Side-chain substitutions in a minibinder against Yarrowia lipolytica CSN12 homolog

The starting design is a 92-residue minibinder that lays three helices and a long loop against the PCI domain of Protein CSN12 homolog from Yarrowia lipolytica. The structures and binding outcomes described here are all predictions, with no measured affinity behind them.

Target sequence: CTYSYYRGVLSLMDDDVEQAQNWLTQALNQCFYKSTDNQELILLHLIPVQFLMTNQVPSKAVWEKFPRLHTVYHQMLTALLRGDVLSFDKAVTQRRSLFVKKYLYLAVEKMRVFVFEKLFYRVFLAKDKATRITIDDYQAAAKLVGVDVSPDFLEATVSNMIYHDRLKGYISRERHTVVLRAEGA

Starting design: MTYREFKRYVARVAIRSEGGSSEEFWAELERLSKEVIRRAVLEALEKIENGEISDDDEKIDITNDGGLEDDLAEEARIANMTPEEKAAYLAQ

Backbone model:
Amino acid sequence: CTYSYYRGVLSLMDDDVEQAQNWLTQALNQCFYKSTDNQELILLHLIPVQFLMTNQVPSKAVWEKFPRLHTVYHQMLTALLRGDVLSFDKAVTQRRSLFVKKYLYLAVEKMRVFVFEKLFYRVFLAKDKATRITIDDYQAAAKLVGVDVSPDFLEATVSNMIYHDRLKGYISRERHTVVLRAEGA
Amino acid sequence: MTYREFKRYVARVAIRSEGGSSEEFWAELERLSKEVIRRAVLEALEKIENGEISDDDEKIDITNDGGLEDDLAEEARIANMTPEEKAAYLAQ
Repeated sequence: CTYSYYRGVLSLMDDDVEQAQNWLTQALNQCFYKSTDNQELILLHLIPVQFLMTNQVPSKAVWEKFPRLHTVYHQMLTALLRGDVLSFDKAVTQRRSLFVKKYLYLAVEKMRVFVFEKLFYRVFLAKDKATRITIDDYQAAAKLVGVDVSPDFLEATVSNMIYHDRLKGYISRERHTVVLRAEGA
Repeated sequence: MTYREFKRYVARVAIRSEGGSSEEFWAELERLSKEVIRRAVLEALEKIENGEISDDDEKIDITNDGGLEDDLAEEARIANMTPEEKAAYLAQ
């Protein structure tokens, strides 16, 4: 249990999120069932790692068993699932000292791109599932929810989503337009 | 730097960050966090391999602190500090 936990943390420091997930999952499975403090610490690292790998969030049972993990993560995960960038950023900033002390801030910051993914999906629906959405459309939507982002940031974010196969389509940089596949990204 | 010294430094940055002009300090803390925590983790792994600490049902104690409970209590304490308390903390 302890060995696998430490190996998981080292993997996260090396930015190997897949290996971190494997070690932390093994640590949790090996952990004595009455050792709730150890389970809590393992889950503190596994929750963001699991989300980055599989987009899964903890169950209600996890929140009931570990109320301190609920205190740390529930607000930010709720904001993430809603595409609420401001609430997500606020929740992360509130916990920044904790994330820095446990070497979790970079992992949590990586989750921010998924908040934009949810926002962009809502733009897609609001545009009646249009296959062409301009960067200006995304920027206007972000501004409506109180987030002022540059066109360059939006292009980089969408490009990253396409590279990681999270969005099906391409960017026409000449037209500043995201072209989605007919199936809906 | 020890992990305890690192925690104290994190608290000082949190206290100073009221105006949001502290991003440079937070970025430095992220870099330092990697150095400090990696060293502590590697030392713990060596102790497990040498048999100095158990890999079994013992409390994971990488940081020599009270875990998540103490960290959350410190967050709340800092959030409720008066300007006088902040000044006293930073003067140490």

The binder's first helix rests on target Ser97 and Lys101. Its second runs from target Arg96, Val100 and Tyr105, past Met13 and Leu10, to Tyr6 and Tyr3. The loop that follows lies against target Thr2, Phe32, Asn38 and Leu41, and the third helix offers leucines to target Val72 and Leu98 and acidic side chains to Arg68, Arg95, Lys101 and Lys102. Each mutant is compared with the parent, meaning the best design at that point.

1. R38Q comes out about level with the parent in the prediction. Binder Arg38, in the second helix, lies against target Leu10 and Met13 and forms a salt bridge with Asp14. The shorter, neutral glutamine keeps only Met13, which binder Lys34 now also touches. The salt bridge appears dispensable, but removing it brings no gain, and Arg38 stays.

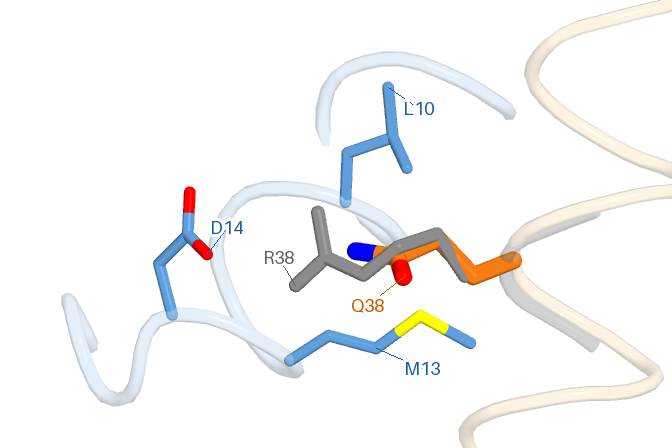
R38Q beside target Leu10, Met13 and Asp14, with the old side chain in gray, the new one in orange and target residues in blue. Dashes in these pictures mark polar contacts in a single prediction; the description keeps to bonds found in a majority of the models.

2. K7L makes no appreciable difference to the prediction. Binder Lys7, in the first helix, rests against target Lys101, and leucine does the same. The contact probably depends on the hydrocarbon part of the side chain, which either residue supplies. The parent is unchanged.

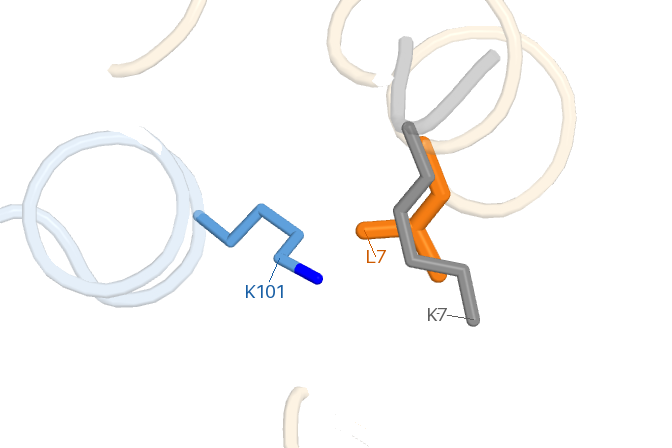
K7L with target Lys101.

3. With E23Y, the prediction is again roughly even. Binder Glu23, early in the second helix, pairs with target Arg96; tyrosine gives up that salt bridge to lie against Tyr105, Leu106 and Glu109. The backbone of binder Gly20 picks up a hydrogen bond to Arg96, while binder Ile37 loses target Lys102 and Tyr103. Gains and losses seem to cancel, and Glu23 is retained.

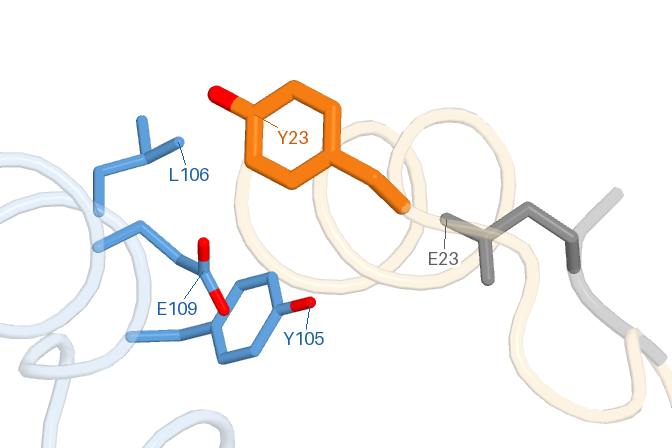
E23Y with target Tyr105, Leu106 and Glu109, the old binder superposed on the new pose.

4. V41A comes out ahead in the prediction. Binder Val41, in the second helix, touches target Tyr6, whereas the smaller alanine contacts both Tyr6 and Leu10. Binder Ile48 and Ile60 cease to pack against Tyr6, and Ile60 instead makes a backbone hydrogen bond to it and reaches target Ile42. Alanine favors helices and may let this one settle more comfortably against the target. The mutant becomes the parent.

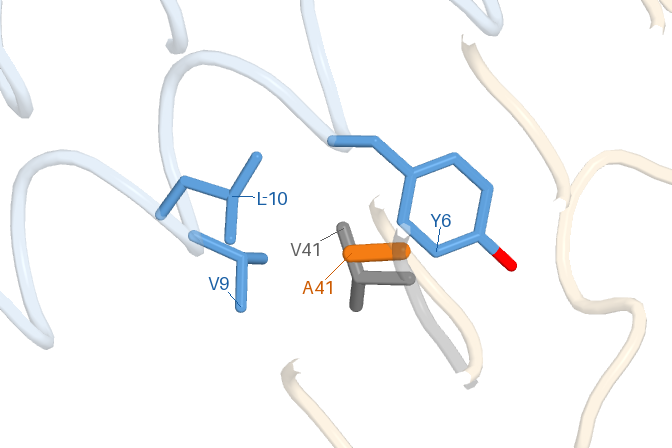
V41A with target Tyr6, Val9 and Leu10.

5. V10Y falls behind the new parent in the prediction. Binder Val10, in the first helix, sits against target Ser97 and Lys101. Tyrosine keeps both and adds a hydrogen bond to Ser97, but binder Lys7 loses its contact with Lys101, and the salt bridges from binder Asp71 to Lys101 and from Asp61 to target Lys102 disappear. The ring may crowd these lysines at a cost the new bond cannot repay. Val10 stays.

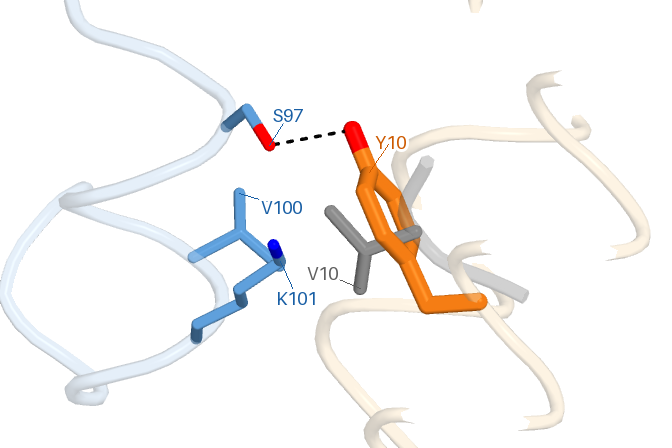
V10Y with target Ser97, Val100 and Lys101.

6. The prediction puts E23W behind the parent. Tryptophan exchanges the salt bridge to target Arg96 for contact with Tyr105 and Glu109. Binder Glu30 gains hydrogen bonds to the backbone of target Tyr105 and Leu106, while binder Ile37 loses Tyr103. Tyrosine gave up the same bridge without penalty, albeit in the earlier parent, so that loss alone is an unlikely explanation. The larger indole may simply fit less well, and it is not kept.

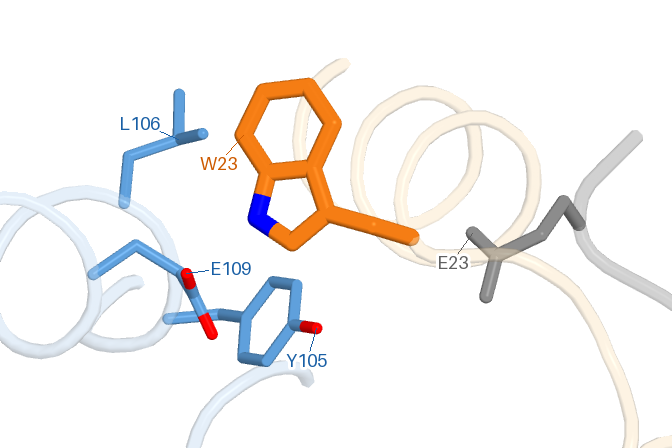
E23W with target Tyr105, Leu106 and Glu109, the old binder superposed on the new pose.

7. K59L moves ahead of the parent in the prediction. Binder Lys59, in the loop, only grazes target Asn38, but leucine nestles among Thr2, Tyr5, Asn38, Leu41 and Ile42, taking over the Thr2 and Tyr5 contacts from binder Ile60. Binder Asp56 and Asp57 also gain backbone-to-backbone hydrogen bonds with target Cys1 and Phe32, respectively. A branched, nonpolar side chain plausibly suits this largely hydrophobic patch and anchors the loop in a new arrangement. The parent now carries V41A+K59L.

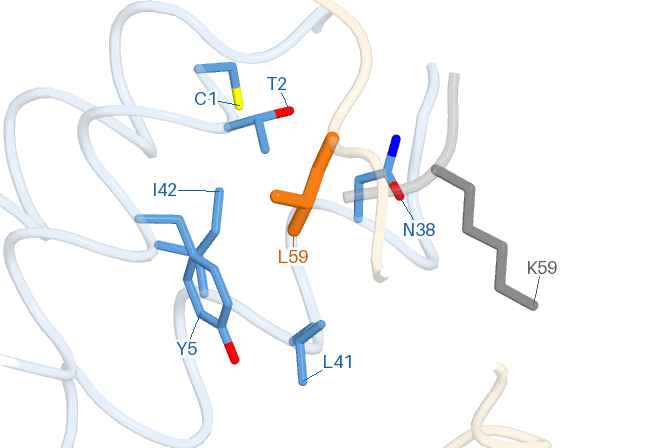
K59L with target Cys1, Thr2, Tyr5, Asn38, Leu41 and Ile42, the old binder superposed on the new pose.

8. I62L neither gains nor loses ground in the prediction. Binder Ile62, in the loop, hydrogen-bonds to target Tyr6 through its backbone, which leucine does equally well. Binder Leu42 loses contact with target Leu10, at no evident cost. A backbone interaction can be expected to tolerate so conservative a substitution, and the parent stands.

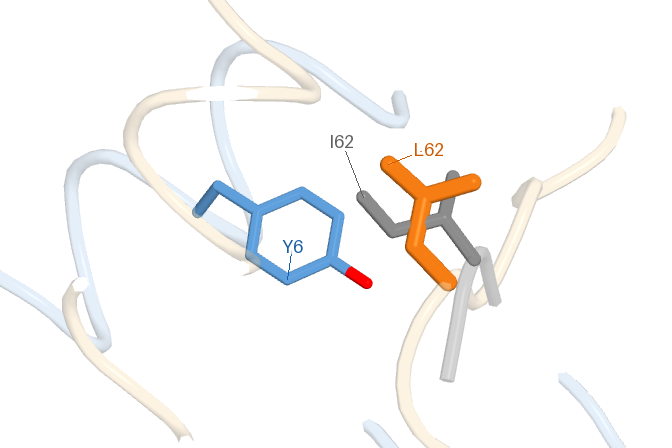
I62L with target Tyr6.

9. I60E comes out far behind in the prediction. Binder Ile60 makes a backbone hydrogen bond to target Thr2, while glutamate holds no lasting contact. The loop's bonds from Asp56 to target Cys1 and from Asp57 to Phe32 go too, although the backbone of binder Leu59 gains one to Asn38. Another negative charge in an acidic loop, near target Asp37 and Glu40, may unsettle the whole segment. Ile60 is retained.

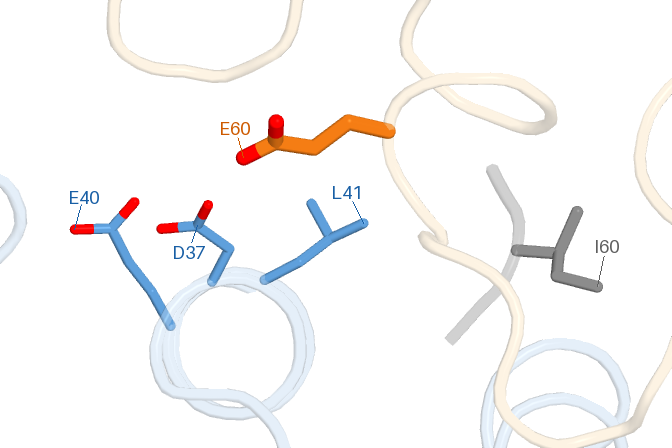
I60E with target Asp37, Glu40 and Leu41, the old binder superposed on the new pose.

10. For T63I, the prediction places the mutant behind the parent. Binder Thr63, in the loop, has no persistent target contact, and isoleucine reaches target Tyr5 and Tyr6. However, binder Asp55 shifts from packing on target Tyr3 toward backbone bonding with Thr2, Asp56 loses its bond to Cys1, and binder Phe6 leaves Lys101. The new hydrophobic contact seems to come at the expense of the existing fit, so Thr63 stays.

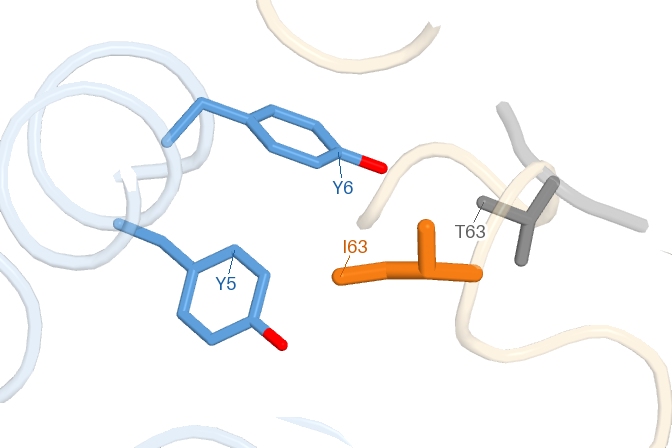
T63I with target Tyr5 and Tyr6.

11. I53A drops far behind in the prediction. Binder Ile53, in the loop, merely brushes target Thr2, and alanine makes no stable contact. The wider effect is greater: binder Asp56, Asp57 and Glu58 lose their backbone hydrogen bonds to target Cys1, Phe32 and Thr2, although binder Glu49 gains Tyr3. Ile53 probably supports the loop's shape from within the binder, and it is kept.

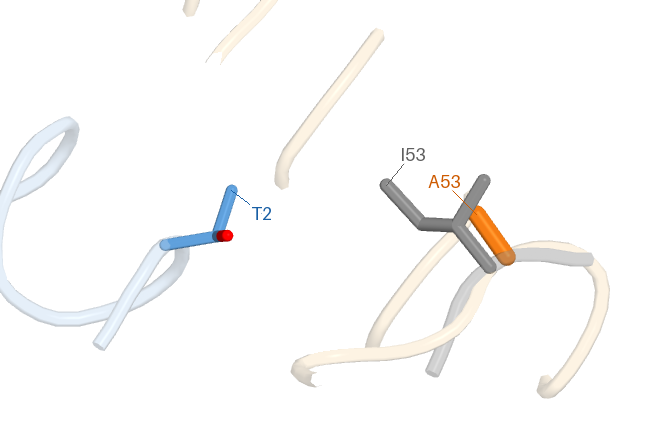
I53A with target Thr2.

12. L42E ends up on a par with the parent in the prediction. Binder Leu42, in the second helix, lies against target Leu10, and glutamate preserves the contact. Its methylene groups presumably meet the leucine while the carboxylate remains in solvent, as would suit a position at the rim of the interface. The substitution is not adopted.

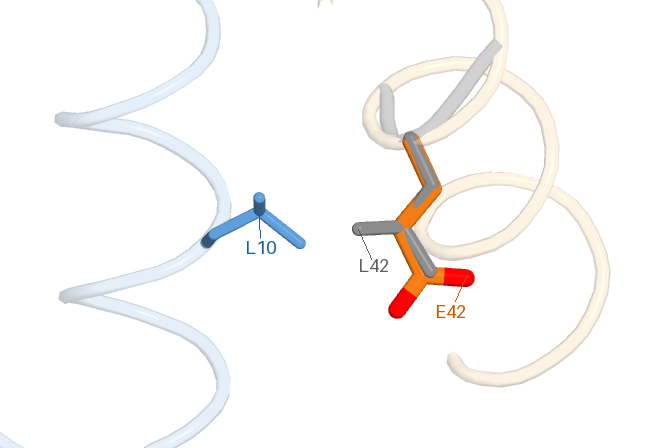
L42E with target Leu10.

13. The prediction leaves I48F far behind the parent. Binder Ile48, late in the second helix, contacts target Thr2 and Tyr3; phenylalanine keeps only Tyr3. Binder Ala41 loses target Tyr6, Asp55 loses its packing on Tyr3 and Asp56 its bond to Cys1. New loop contacts, including a salt bridge from binder Asp61 to target Lys102, do not compensate. The ring is probably too bulky for this junction of helix, loop and target, and Ile48 remains.

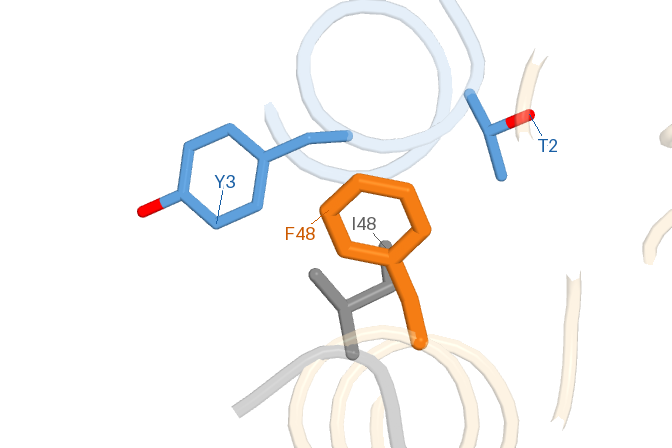
I48F with target Thr2 and Tyr3.

14. F6R also trails by a wide margin in the prediction. Binder Phe6, in the first helix, lies against target Lys101, as does the arginine replacing it. Yet binder Tyr3 loses its hydrogen bond to the Lys101 backbone, Lys7 loses contact with that residue, and binder Ser33 moves from target Val100 to Lys101. A positive charge beside the lysine, or the loss of aromatic packing within the binder, could account for this. Phe6 stays.

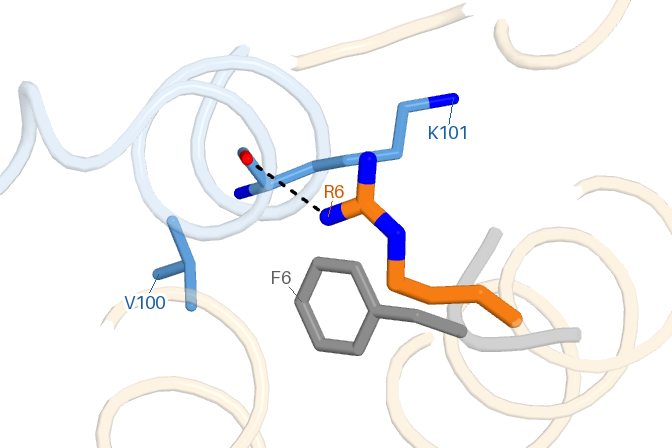
F6R with target Val100 and Lys101.

15. E30R holds about even with the parent in the prediction. Binder Glu30, in the second helix, rests on target Tyr105. Arginine keeps that contact and adds a backbone hydrogen bond to Tyr105 and a salt bridge with target Glu109, but also approaches the positive charge of Arg96. Attraction and repulsion may offset each other, and Glu30 is retained.

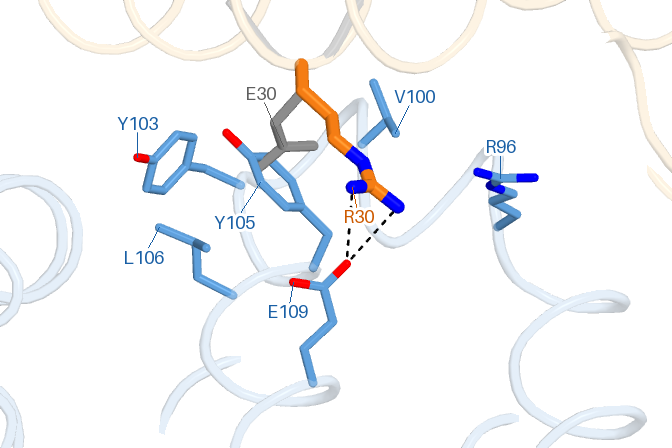
E30R with target Arg96, Val100, Tyr103, Tyr105, Leu106 and Glu109.

16. Despite being chemically modest, D55N comes out far behind in the prediction. Binder Asp55, in the loop, hydrogen-bonds to the backbone of target Cys1, Thr2 and Tyr3 and packs against Tyr3. Asparagine still bonds to Thr2 and Tyr3 but loses Cys1 and the packing, and binder Asp56 and Asp57 release Cys1 and Phe32. A carboxylate is well suited to capping the exposed amide groups at the start of a helix, which a neutral side chain probably does less well. Asp55 stays.

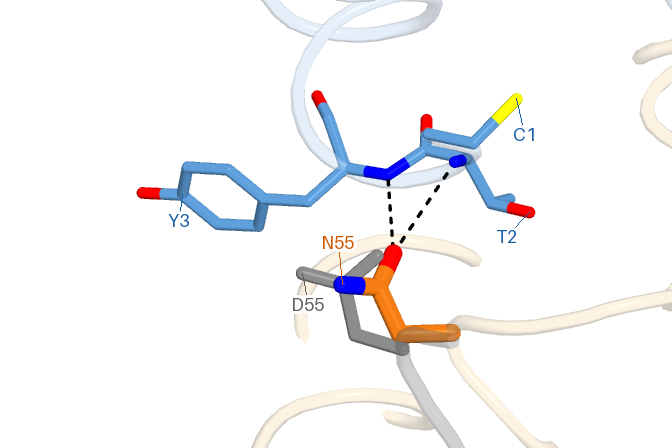
D55N with target Cys1, Thr2 and Tyr3.

17. E75R lands behind the parent in the prediction. Binder Glu75, in the third helix, lies along target Arg95 and forms a salt bridge with it. Arginine finds a hydrogen bond to the backbone of target Gln94 but sets like charges close together, and binder Leu72 loses target Val72. Turning attraction into repulsion is the likely cost, and the glutamate is kept.

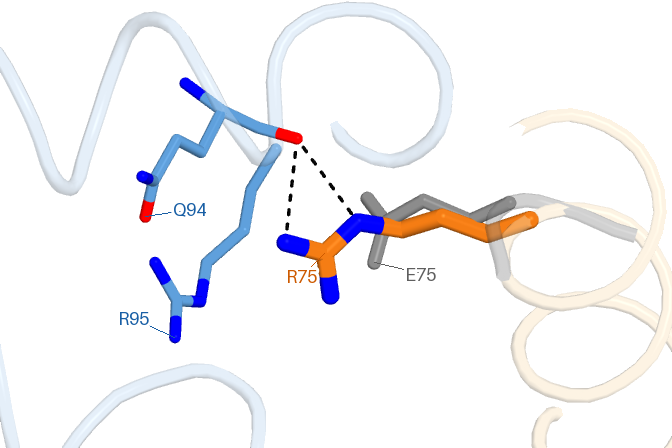
E75R with target Gln94 and Arg95.

18. L29K comes out behind in the prediction. Binder Leu29, in the second helix, makes only marginal contact with target Val100, and lysine does likewise. The contacts do not explain the result, though leucine may contribute to the binder's own packing. The parent is unchanged.

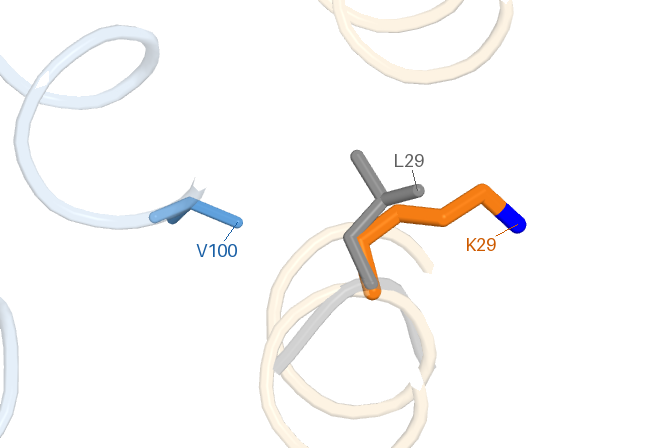
L29K with target Val100.

The best design overall is V41A+K59L, which comes out far ahead of the starting design in the prediction and has a confidently modelled interface.

Final design: MTYREFKRYVARVAIRSEGGSSEEFWAELERLSKEVIRRAALEALEKIENGEISDDDELIDITNDGGLEDDLAEEARIANMTPEEKAAYLAQ

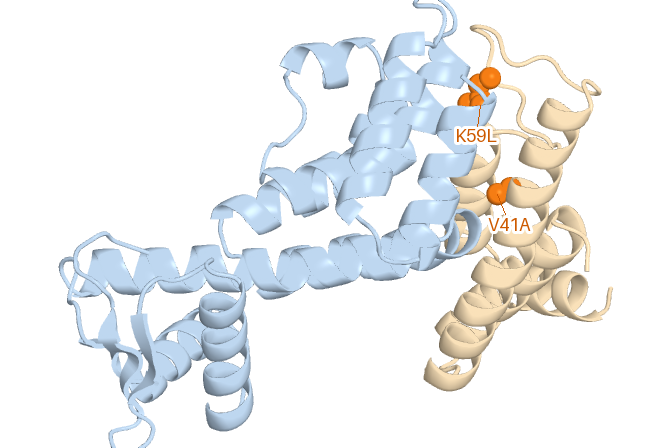
The whole final complex, with the target in pale blue, the binder in pale orange and the side chains that differ from the start as orange spheres.

The predictions favor, above all, a close fit around the target's first helix. This calls for a small side chain at binder position 41 against target Tyr6 and Leu10, an aliphatic one at 48 against Thr2 and Tyr3, and leucine at 59 in the patch around Tyr5, Leu41 and Ile42. They also favor aspartate at binder position 55 to cap that helix, and isoleucines at 53 and 60, which appear to hold the loop in place despite little direct packing on the target. Around the target's basic face, the preferred binder residues are Phe6 and a compact Val10 beside Lys101, Leu29 near Val100, and an acidic Glu75 opposite Arg95.

Binder positions 7, 30, 38, 42 and 62 tolerate the substitutions tried without a predicted gain, and position 23 accepts tyrosine but not tryptophan. The predictions disfavor aromatic bulk at 10 and 48, positive charge at 6, 29 and 75, negative charge at 60 and isoleucine at 63. More generally, they weigh against substitutions that break the loop's backbone bonds to target Cys1 and Phe32, even when new contacts form elsewhere.